Student: The target is a phosphoesterase from the TACK group.

Target sequence: MQVLVIGDFHIPSRASMIPEPIMNVISNKKFDLVLCTGDLVDEKVLDMLGRFGPVKWVVGNMDYINGPKSVKVKLGDFDIGVYHGTGIYPRGDPKQLYSIAKRLNVDVLIHGHTHALSIQIFGEVLLLNPGSATGVWGGGPASLKPSFMILEVRNNELVVNGYELVGAELKRVTKKYTKTSIGIKEICIGIKEI

Starting binder sequence: SNHRMMIRKYALDFLDEAKNAIDYYKDKGLSPKEIKKELRKLKRQFIKDARKPFPEEDIREIMRMAKEIAEESEDPYKKFLLAIL

Predicted structure:
């Protein structure tokens, strides 16, 4: 199962389009699911994402249209939540995100709002942030690098591929996780430069 | 224009962040005076971060727009917001 994780576009208010190197990767793959963290802000962004696979999305703080504030899906053995990160201060605070993950009863929480790619275990929960697909500034500490994630899910295995556009190069980080009786654990698979 | 829309969206970002900070610090039991001190720190950090993508003129426009939005709002935190803008 292959899943695109993407958000924080801010099209057209802050950026006109997703960078070509990112679009080239996304357009050449078939996804079983697209999980969108919100801040579109134009609903045409959802139409575009729909070309890559079935879309589930959450509303961000800058979106004009209505949408769910959270979604929950089961992928293999993993319960996965999506929440934009609205109302969290400081931005991306892992303690507050952990509380949301427990309230949603999920093993993995995908969030946005920070505009910074992040892969982090906090307690027994995996916190994932695809960052900003356009790399625009989000109003706080941010990477300013266009980014997204591709997840590969098989039963009890979750592979997280984080992508960042640095100059003209699309760099990748890959991490692998399993679900145990006491929570999410990282499986060492070696370090790749991307 | 797209530039004016961008300025407004960043002004709204600052106001949203400030309101979230007020909620956070009230929950931690800080006094109004202590909250204003933390909001001044937040404003300084926002301006510092804004210098990466923006010239000073745009930053001034963002902050002026944030003040105008707060002045015209009926937000319960209006007094806190105006105290630091």
């Amino acid at each position: 199962m292959q899943v695109l994780v993407i958000g924080d576009f801010h099209i057209p208010s802050r950026a006109s389009m997703i960078p070509e190197p990112i679009m080239n990767v996304i357009s050449n793959k078939k996804f079983d699911l697209v999980l969108c963290t919100g801040d579109l802000v134009d609903e045409k962004v959802l139409d575009m994402l729909g070309r890559f696979g079935p879309v589930k999305w959450v509303v961000g703080n800058m979106d004009y249209i209505n949408g769910p504030k959270s979604v929950k899906v089961k992928l293999g053995d993993f319960d996965i939540g999506v929440y934009h990160g609205t109302g969290i201060y400081p931005r991306g605070d892992p303690k507050q995100l952990y509380s949301i993950a427990k309230r949603l009863n999920v093993d993995v929480l995908i969030h946005g709002h920070t505009h910074a790619l992040s892969i982090q275990i906090f307690g027994e929960v995996l916190l994932l942030n695809p960052g900003s697909a356009t790399g625009v500034w989000g109003g706080g500490p941010a990477s300013l690098k266009p980014s997204f994630m591709i997840l590969e899910v098989r039963n009890n295995e979750l592979v997280v591929n984080g992508y960042e556009l640095v100059g003209a190069e699309l760099k990748r980080v890959t991490k692998k996780y399993t679900k145990t009786s006491i929570g999410i654990k990282e499986i060492c698979i070696g370090i790749k430069e991307i | 224009s797209n530039h004016r829309m961008m300025i407004r969206k960043y002004a709204l970002d600052f106001l949203d962040e400030a309101k979230n900070a007020i909620d956070y610090y009230k929950d931690k039991g800080l006094s109004p005076k202590e909250i204003k001190k933390e909001l001044r720190k937040l404003k300084r950090q926002f301006i510092k971060d804004a210098r990466k993508p923006f010239p000073e003129e745009d930053i001034r426009e963002i902050m002026r727009m944030a003040k105008e939005i707060a002045e015209e709002s009926e937000d319960p935190y209006k007094k806190f917001l105006l105290a630091i803008l």

Tutor: All structures and binding outcomes here come from computation, not from experimental measurement.

Student: What happens when the first trial changes binder Asp13 to Tyr?

Tutor: Asp13, in helix 1, forms a salt bridge with target Arg14 and rests against Met62. The variant ranks far worse than the start. Tyrosine touches target Met62, Arg91, Gly138 and Gly139 and hydrogen bonds to Arg91, but these contacts apparently cannot replace the lost charge pairing.

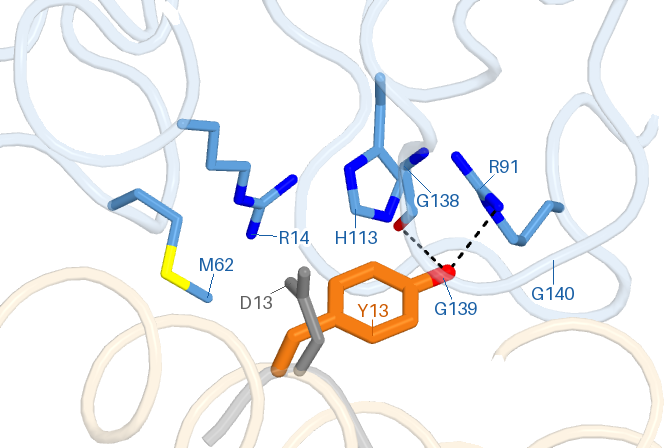
Binder Asp13 to Tyr, with the old side chain gray, the new one orange, and target residues including Arg14, Met62 and Arg91 blue. The close-ups each come from a single predicted structure, whose polar contacts are dashed; the discussion ignores those that don't recur across predictions.

Student: What about Asn20 to Met together with Ala50 to Leu?

Tutor: Asn20 in helix 1 touches target Gly87, and Ala50 in helix 2 lies against target Trp137. Predicted binding is far weaker, and the binder cannot be placed reliably. The larger side chains may crowd the interface, though neither substitution can be blamed individually.

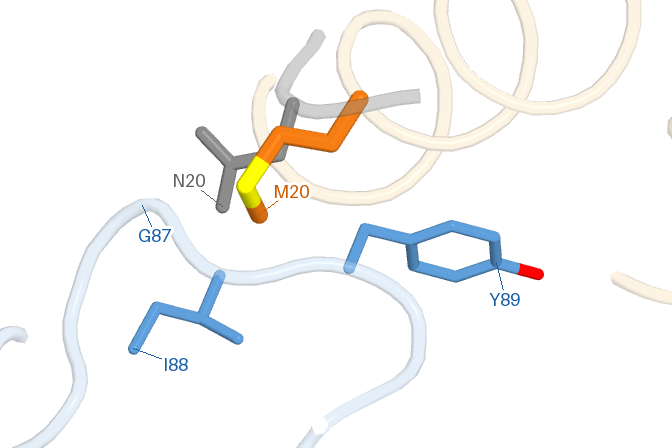
Binder Asn20 to Met, beside target Gly87, Ile88 and Tyr89.

Student: How does Met5 to Lys fare?

Tutor: Met5, early in helix 1, contacts target Ser13. The ranking is essentially unchanged, so the start remains the running best. Lysine lies against target Tyr64 instead, and some contacts shift elsewhere, suggesting that this position has some freedom.

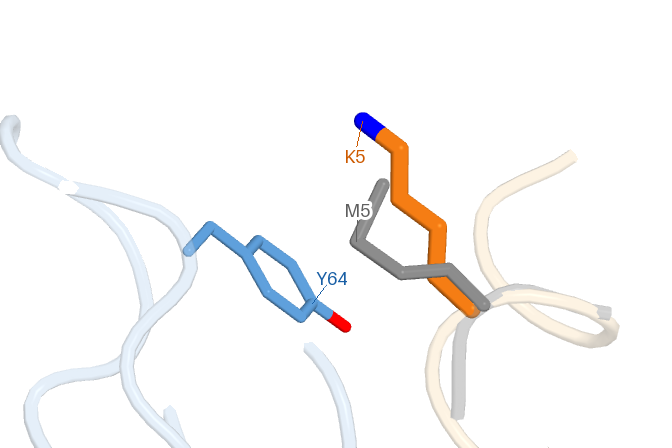
Binder Met5 to Lys near target Tyr64, with the old binder overlaid on the new pose.

Student: And Tyr24 to Met?

Tutor: Tyr24, late in helix 1, sits against Tyr89 and Pro90 in a target loop. Predicted affinity decreases sharply. Methionine still reaches Tyr89 but loses Pro90, and binder Tyr25 also loses its contact with Tyr89. A broad aromatic ring probably covers this loop better than a flexible chain.

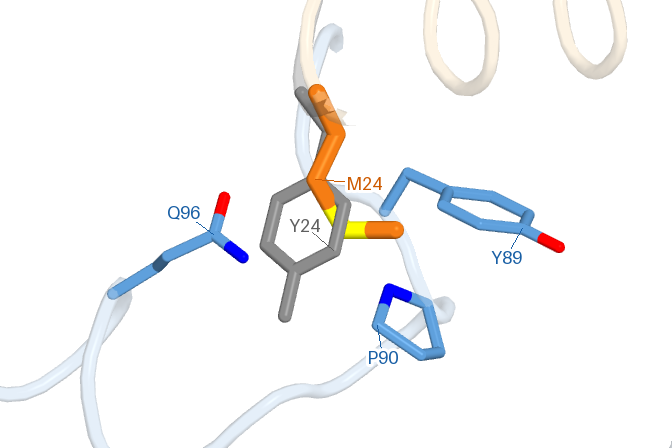
Binder Tyr24 to Met, with target Tyr89, Pro90 and Gln96.

Student: What comes of pairing Asp13 to Gly with Ala21 to Leu?

Tutor: Asp13 has its salt bridge to target Arg14, while Ala21, further along helix 1, touches target Tyr89. This pair ranks far worse and yields no trustworthy pose. Glycine removes the charge and may loosen the helix, and leucine may be too bulky, but their effects cannot be separated.

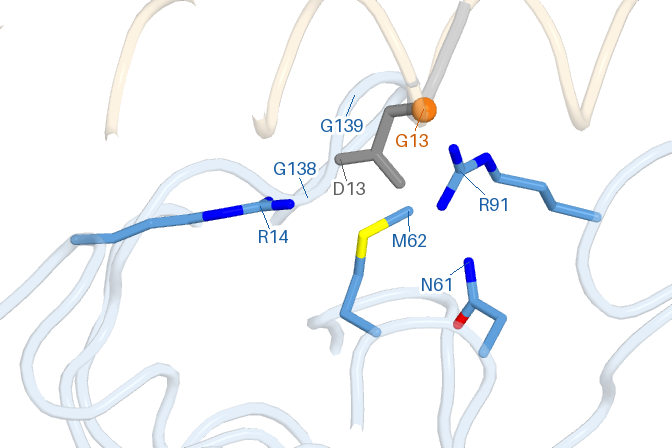
Binder Asp13 to Gly, overlaid on the earlier pose near target Arg14, Met62 and Arg91.

Student: What does Tyr10 to Phe do?

Tutor: Tyr10 in helix 1 lies against target Arg14 and Trp137 and hydrogen bonds to the Trp137 backbone. Predicted binding becomes much weaker. Phenylalanine keeps the packing but lacks the hydroxyl, which points to that hydrogen bond as an important anchor.

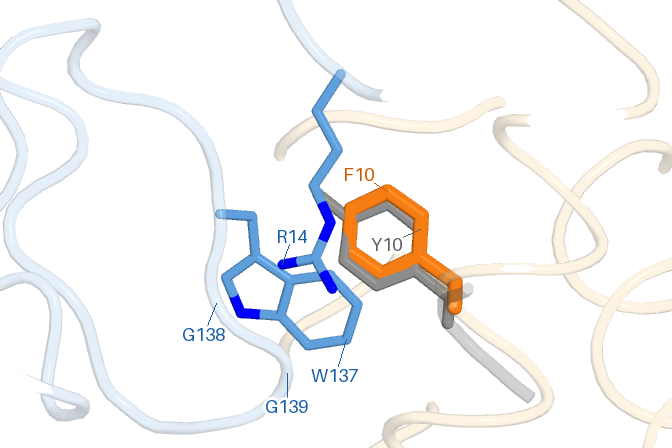
Binder Tyr10 to Phe, beside target Arg14 and Trp137.

Student: Suppose Lys9 to Leu comes with Phe46 to Lys?

Tutor: Lys9 in helix 1 hydrogen bonds to the target's Met62 backbone and to Tyr64, which it also leans against. Phe46 in helix 2 contacts target Trp137 and Gly139. The combination ranks worse. Leu9 simply touches Met62, while Lys46 hydrogen bonds to the Gly139 backbone but brings a positive charge near target Arg91. Repulsion, lost aromatic packing and the missing Lys9 hydrogen bonds could each contribute.

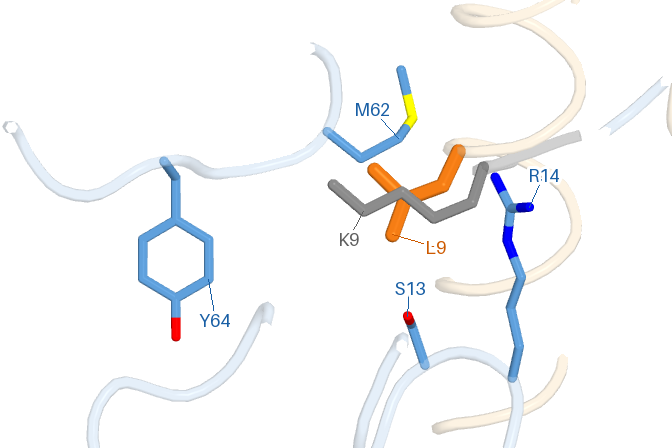
Binder Lys9 to Leu, with target Ser13, Arg14, Met62 and Tyr64.

Student: How about Tyr10 to Leu plus Tyr24 to Arg?

Tutor: Tyr10 contacts target Arg14 and Trp137, and Tyr24 covers target Tyr89 and Pro90. There is a large decrease in predicted affinity. Leu10 keeps those neighbours without the backbone hydrogen bond. Arg24 touches target Tyr89 and Gln96 and forms a salt bridge with Asp93, but leaves Pro90. Both losses echo the earlier single substitutions, and the new salt bridge seems insufficient to offset them.

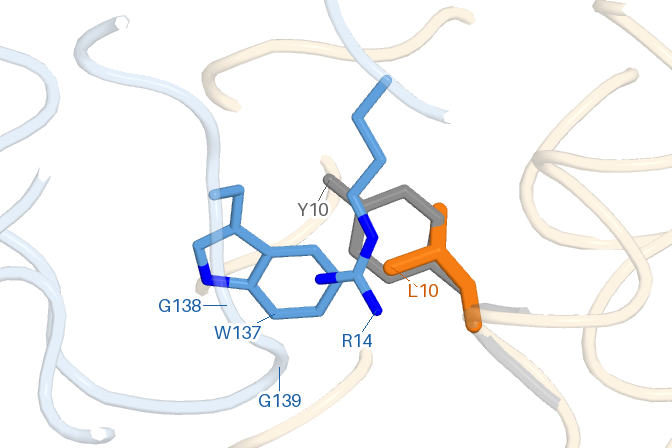
Binder Tyr10 to Leu, near target Arg14, Trp137 and Gly139.

Student: What if a trial combines Asp13 to Gln and Glu17 to Gln?

Tutor: These helix 1 acids pair with target Arg14 and Arg91, respectively, and Glu17 also rests against Tyr89. The design ranks far worse. With no dependable pose, its contacts are unknown, but neutralizing both acids plausibly removes much of the attraction to the arginines.

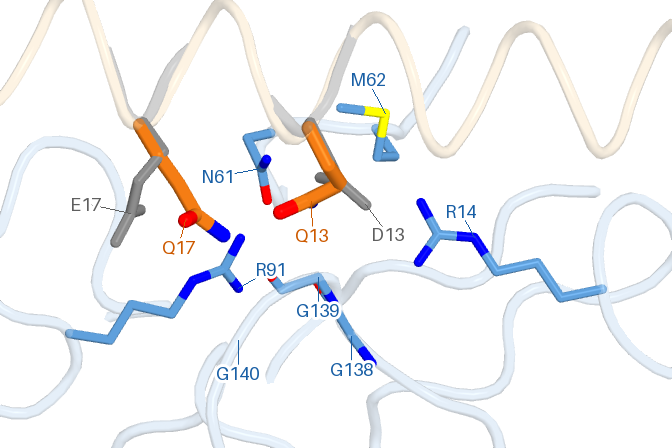
Binder Asp13 to Gln and Glu17 to Gln, overlaid on the earlier pose near target Arg14, Met62 and Arg91.

Student: And Glu17 to Asp?

Tutor: Glu17 lies along target Tyr89 and Arg91, forming a salt bridge with the latter. Predicted affinity increases, and this becomes the running best. Aspartate keeps the salt bridge while giving up the packing. The shorter side chain may hold its charge in place with less flexibility to lose, although the contacts alone do not explain the gain.

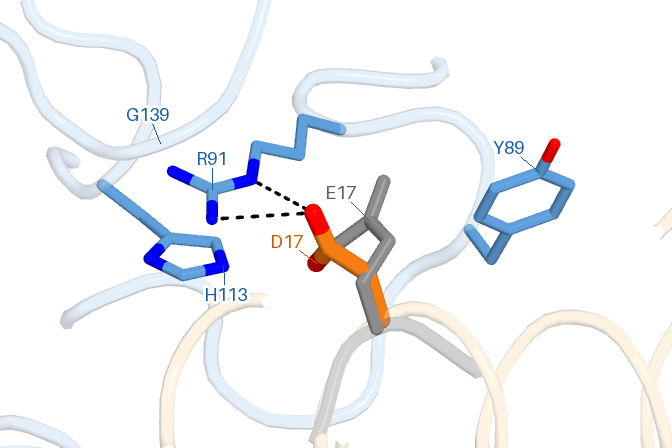
Binder Glu17 to Asp, beside target Tyr89, Arg91 and His113.

Student: With Asp17 carried forward, what does Asp13 to Leu do?

Tutor: In this design, Asp13 forms salt bridges with target Arg14 and Arg91. Predicted binding is far weaker than for the running best. Leucine touches target Met62 and Arg91 but cannot pair with a charge, again suggesting that this site favors an acid.

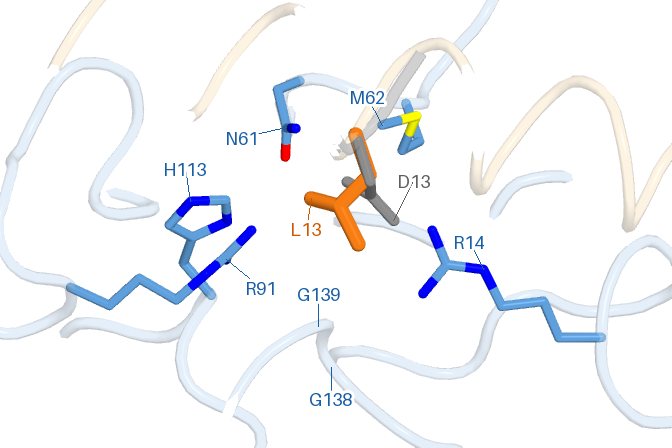
Binder Asp13 to Leu, among target Arg14, Asn61, Met62 and Arg91.

Student: How does Phe54 to Leu compare?

Tutor: Phe54, in the loop after helix 2, touches target Trp137. The variant ranks better, so Leu54 joins Asp17 in the running best. Leucine touches the same tryptophan. It may fit there more comfortably, but the contacts reveal no clear cause.

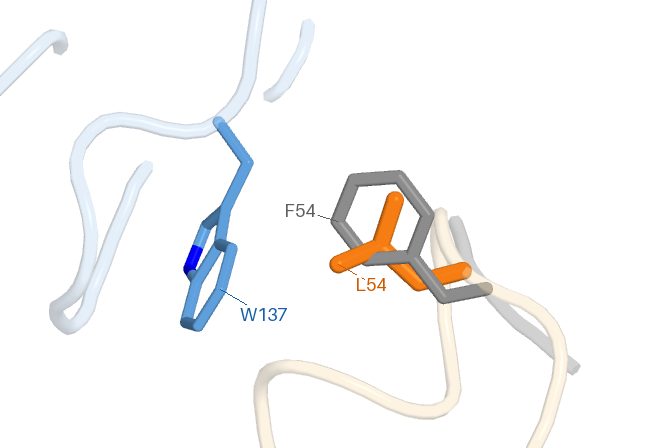
Binder Phe54 to Leu, next to target Trp137.

Student: What about Asp13 to Glu?

Tutor: Here Asp13 pairs with target Arg14 and Arg91 and touches Met62 and Gly139. Predicted affinity stays about level, and Asp13 is retained. Glutamate preserves the salt bridges and hydrogen bonds to target Asn61, but also approaches the target's negatively charged Asp39. Those effects may cancel, and charge appears to matter more here than exact length.

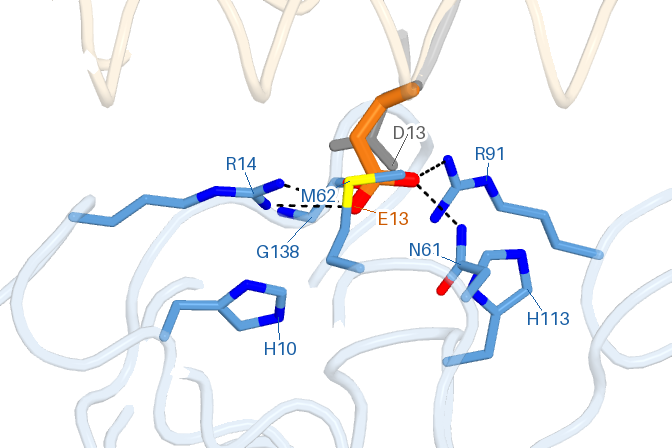
Binder Asp13 to Glu, with target Arg14, Asn61, Met62 and Arg91.

Student: What follows from Lys9 to Glu together with Asp49 to Met?

Tutor: Lys9 touches and hydrogen bonds to target Met62 and Tyr64, while Asp49 in helix 2 contacts target Trp137. Predicted binding is stronger, and both substitutions enter the running best. Glu9 forms a salt bridge with target Arg14, hydrogen bonds to His10 and Ser13, and still touches Met62. Met49 extends across target Trp137, Gly140 and Pro141, and binder Asp13 gains a hydrogen bond to target Asn61. Better charge matching, broader nonpolar packing or both could be responsible.

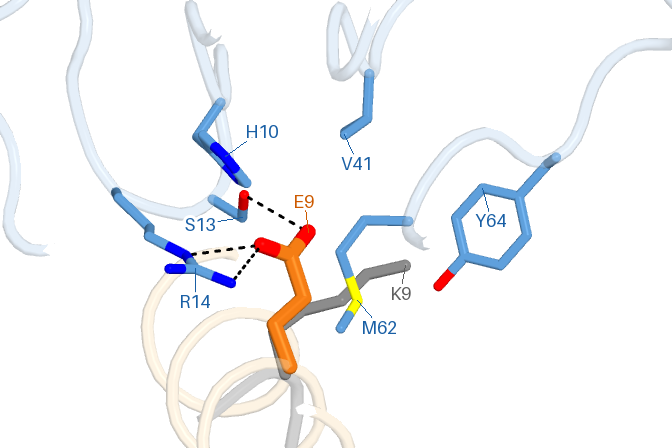
Binder Lys9 to Glu, near target His10, Ser13, Arg14 and Met62.

Student: From there, what about Glu9 to Arg with Asp13 to Asn?

Tutor: Both acids pair with target Arg14, and Asp13 also engages Arg91 and Asn61. The result ranks worse, leaving the running best unchanged. Arg9 touches target Val41 and Met62 and hydrogen bonds to the Met62 backbone. Asn13 hydrogen bonds to Arg14 and stays against Met62. The lost salt bridges are a likely cause, though each position's share is unclear.

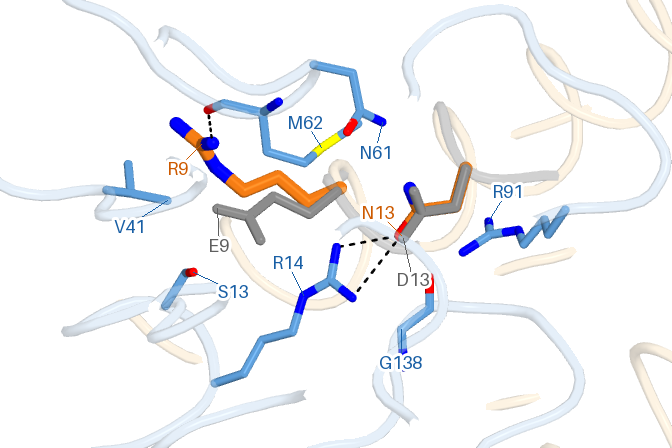
Binder Glu9 to Arg and Asp13 to Asn, with target Arg14, Val41, Met62 and Arg91.

Student: Which design is best overall?

Tutor: The one carrying Lys9 to Glu, Glu17 to Asp, Asp49 to Met and Phe54 to Leu. It ranks far better than the start, and its interface is predicted with confidence.

Final sequence: SNHRMMIREYALDFLDDAKNAIDYYKDKGLSPKEIKKELRKLKRQFIKMARKPLPEEDIREIMRMAKEIAEESEDPYKKFLLAIL

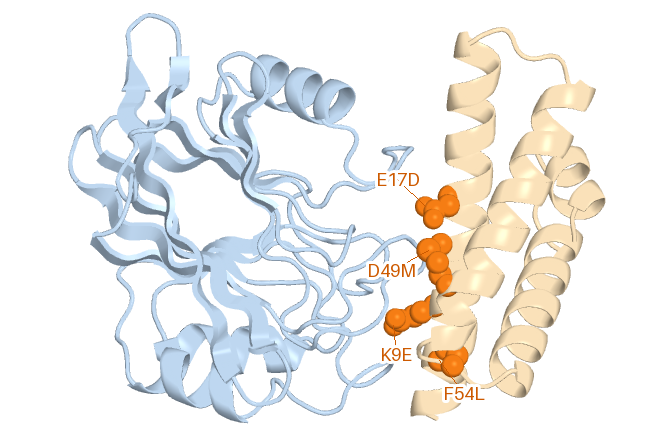
The final complex, with the target pale blue, the binder pale orange, and side chains that differ from the start as orange spheres.

Student: So what does this target want from a binder?

Tutor: The predictions favor an acidic face on helix 1, directed at target Arg14 and Arg91. Binder position 13 is the clearest case: Asp and Glu perform similarly, while every variant lacking an acid there ranks worse. Position 17 prefers Asp over Glu, and Glu9 is favored when introduced alongside Met49.

They also favor Tyr10, whose hydroxyl reaches the target's Trp137 backbone, and Tyr24, whose ring covers target Tyr89 and Pro90. Around Trp137, the best design places nonpolar binder residues, including Phe46, Met49, Ala50 and Leu54, although of these only position 54 is varied alone.

The predictions argue against neutralizing position 13, removing the hydroxyl at 10 or replacing the ring at 24. More tentatively, since the evidence comes from paired substitutions, they discourage a positive charge at 46 and extra bulk at 20, 21 or 50.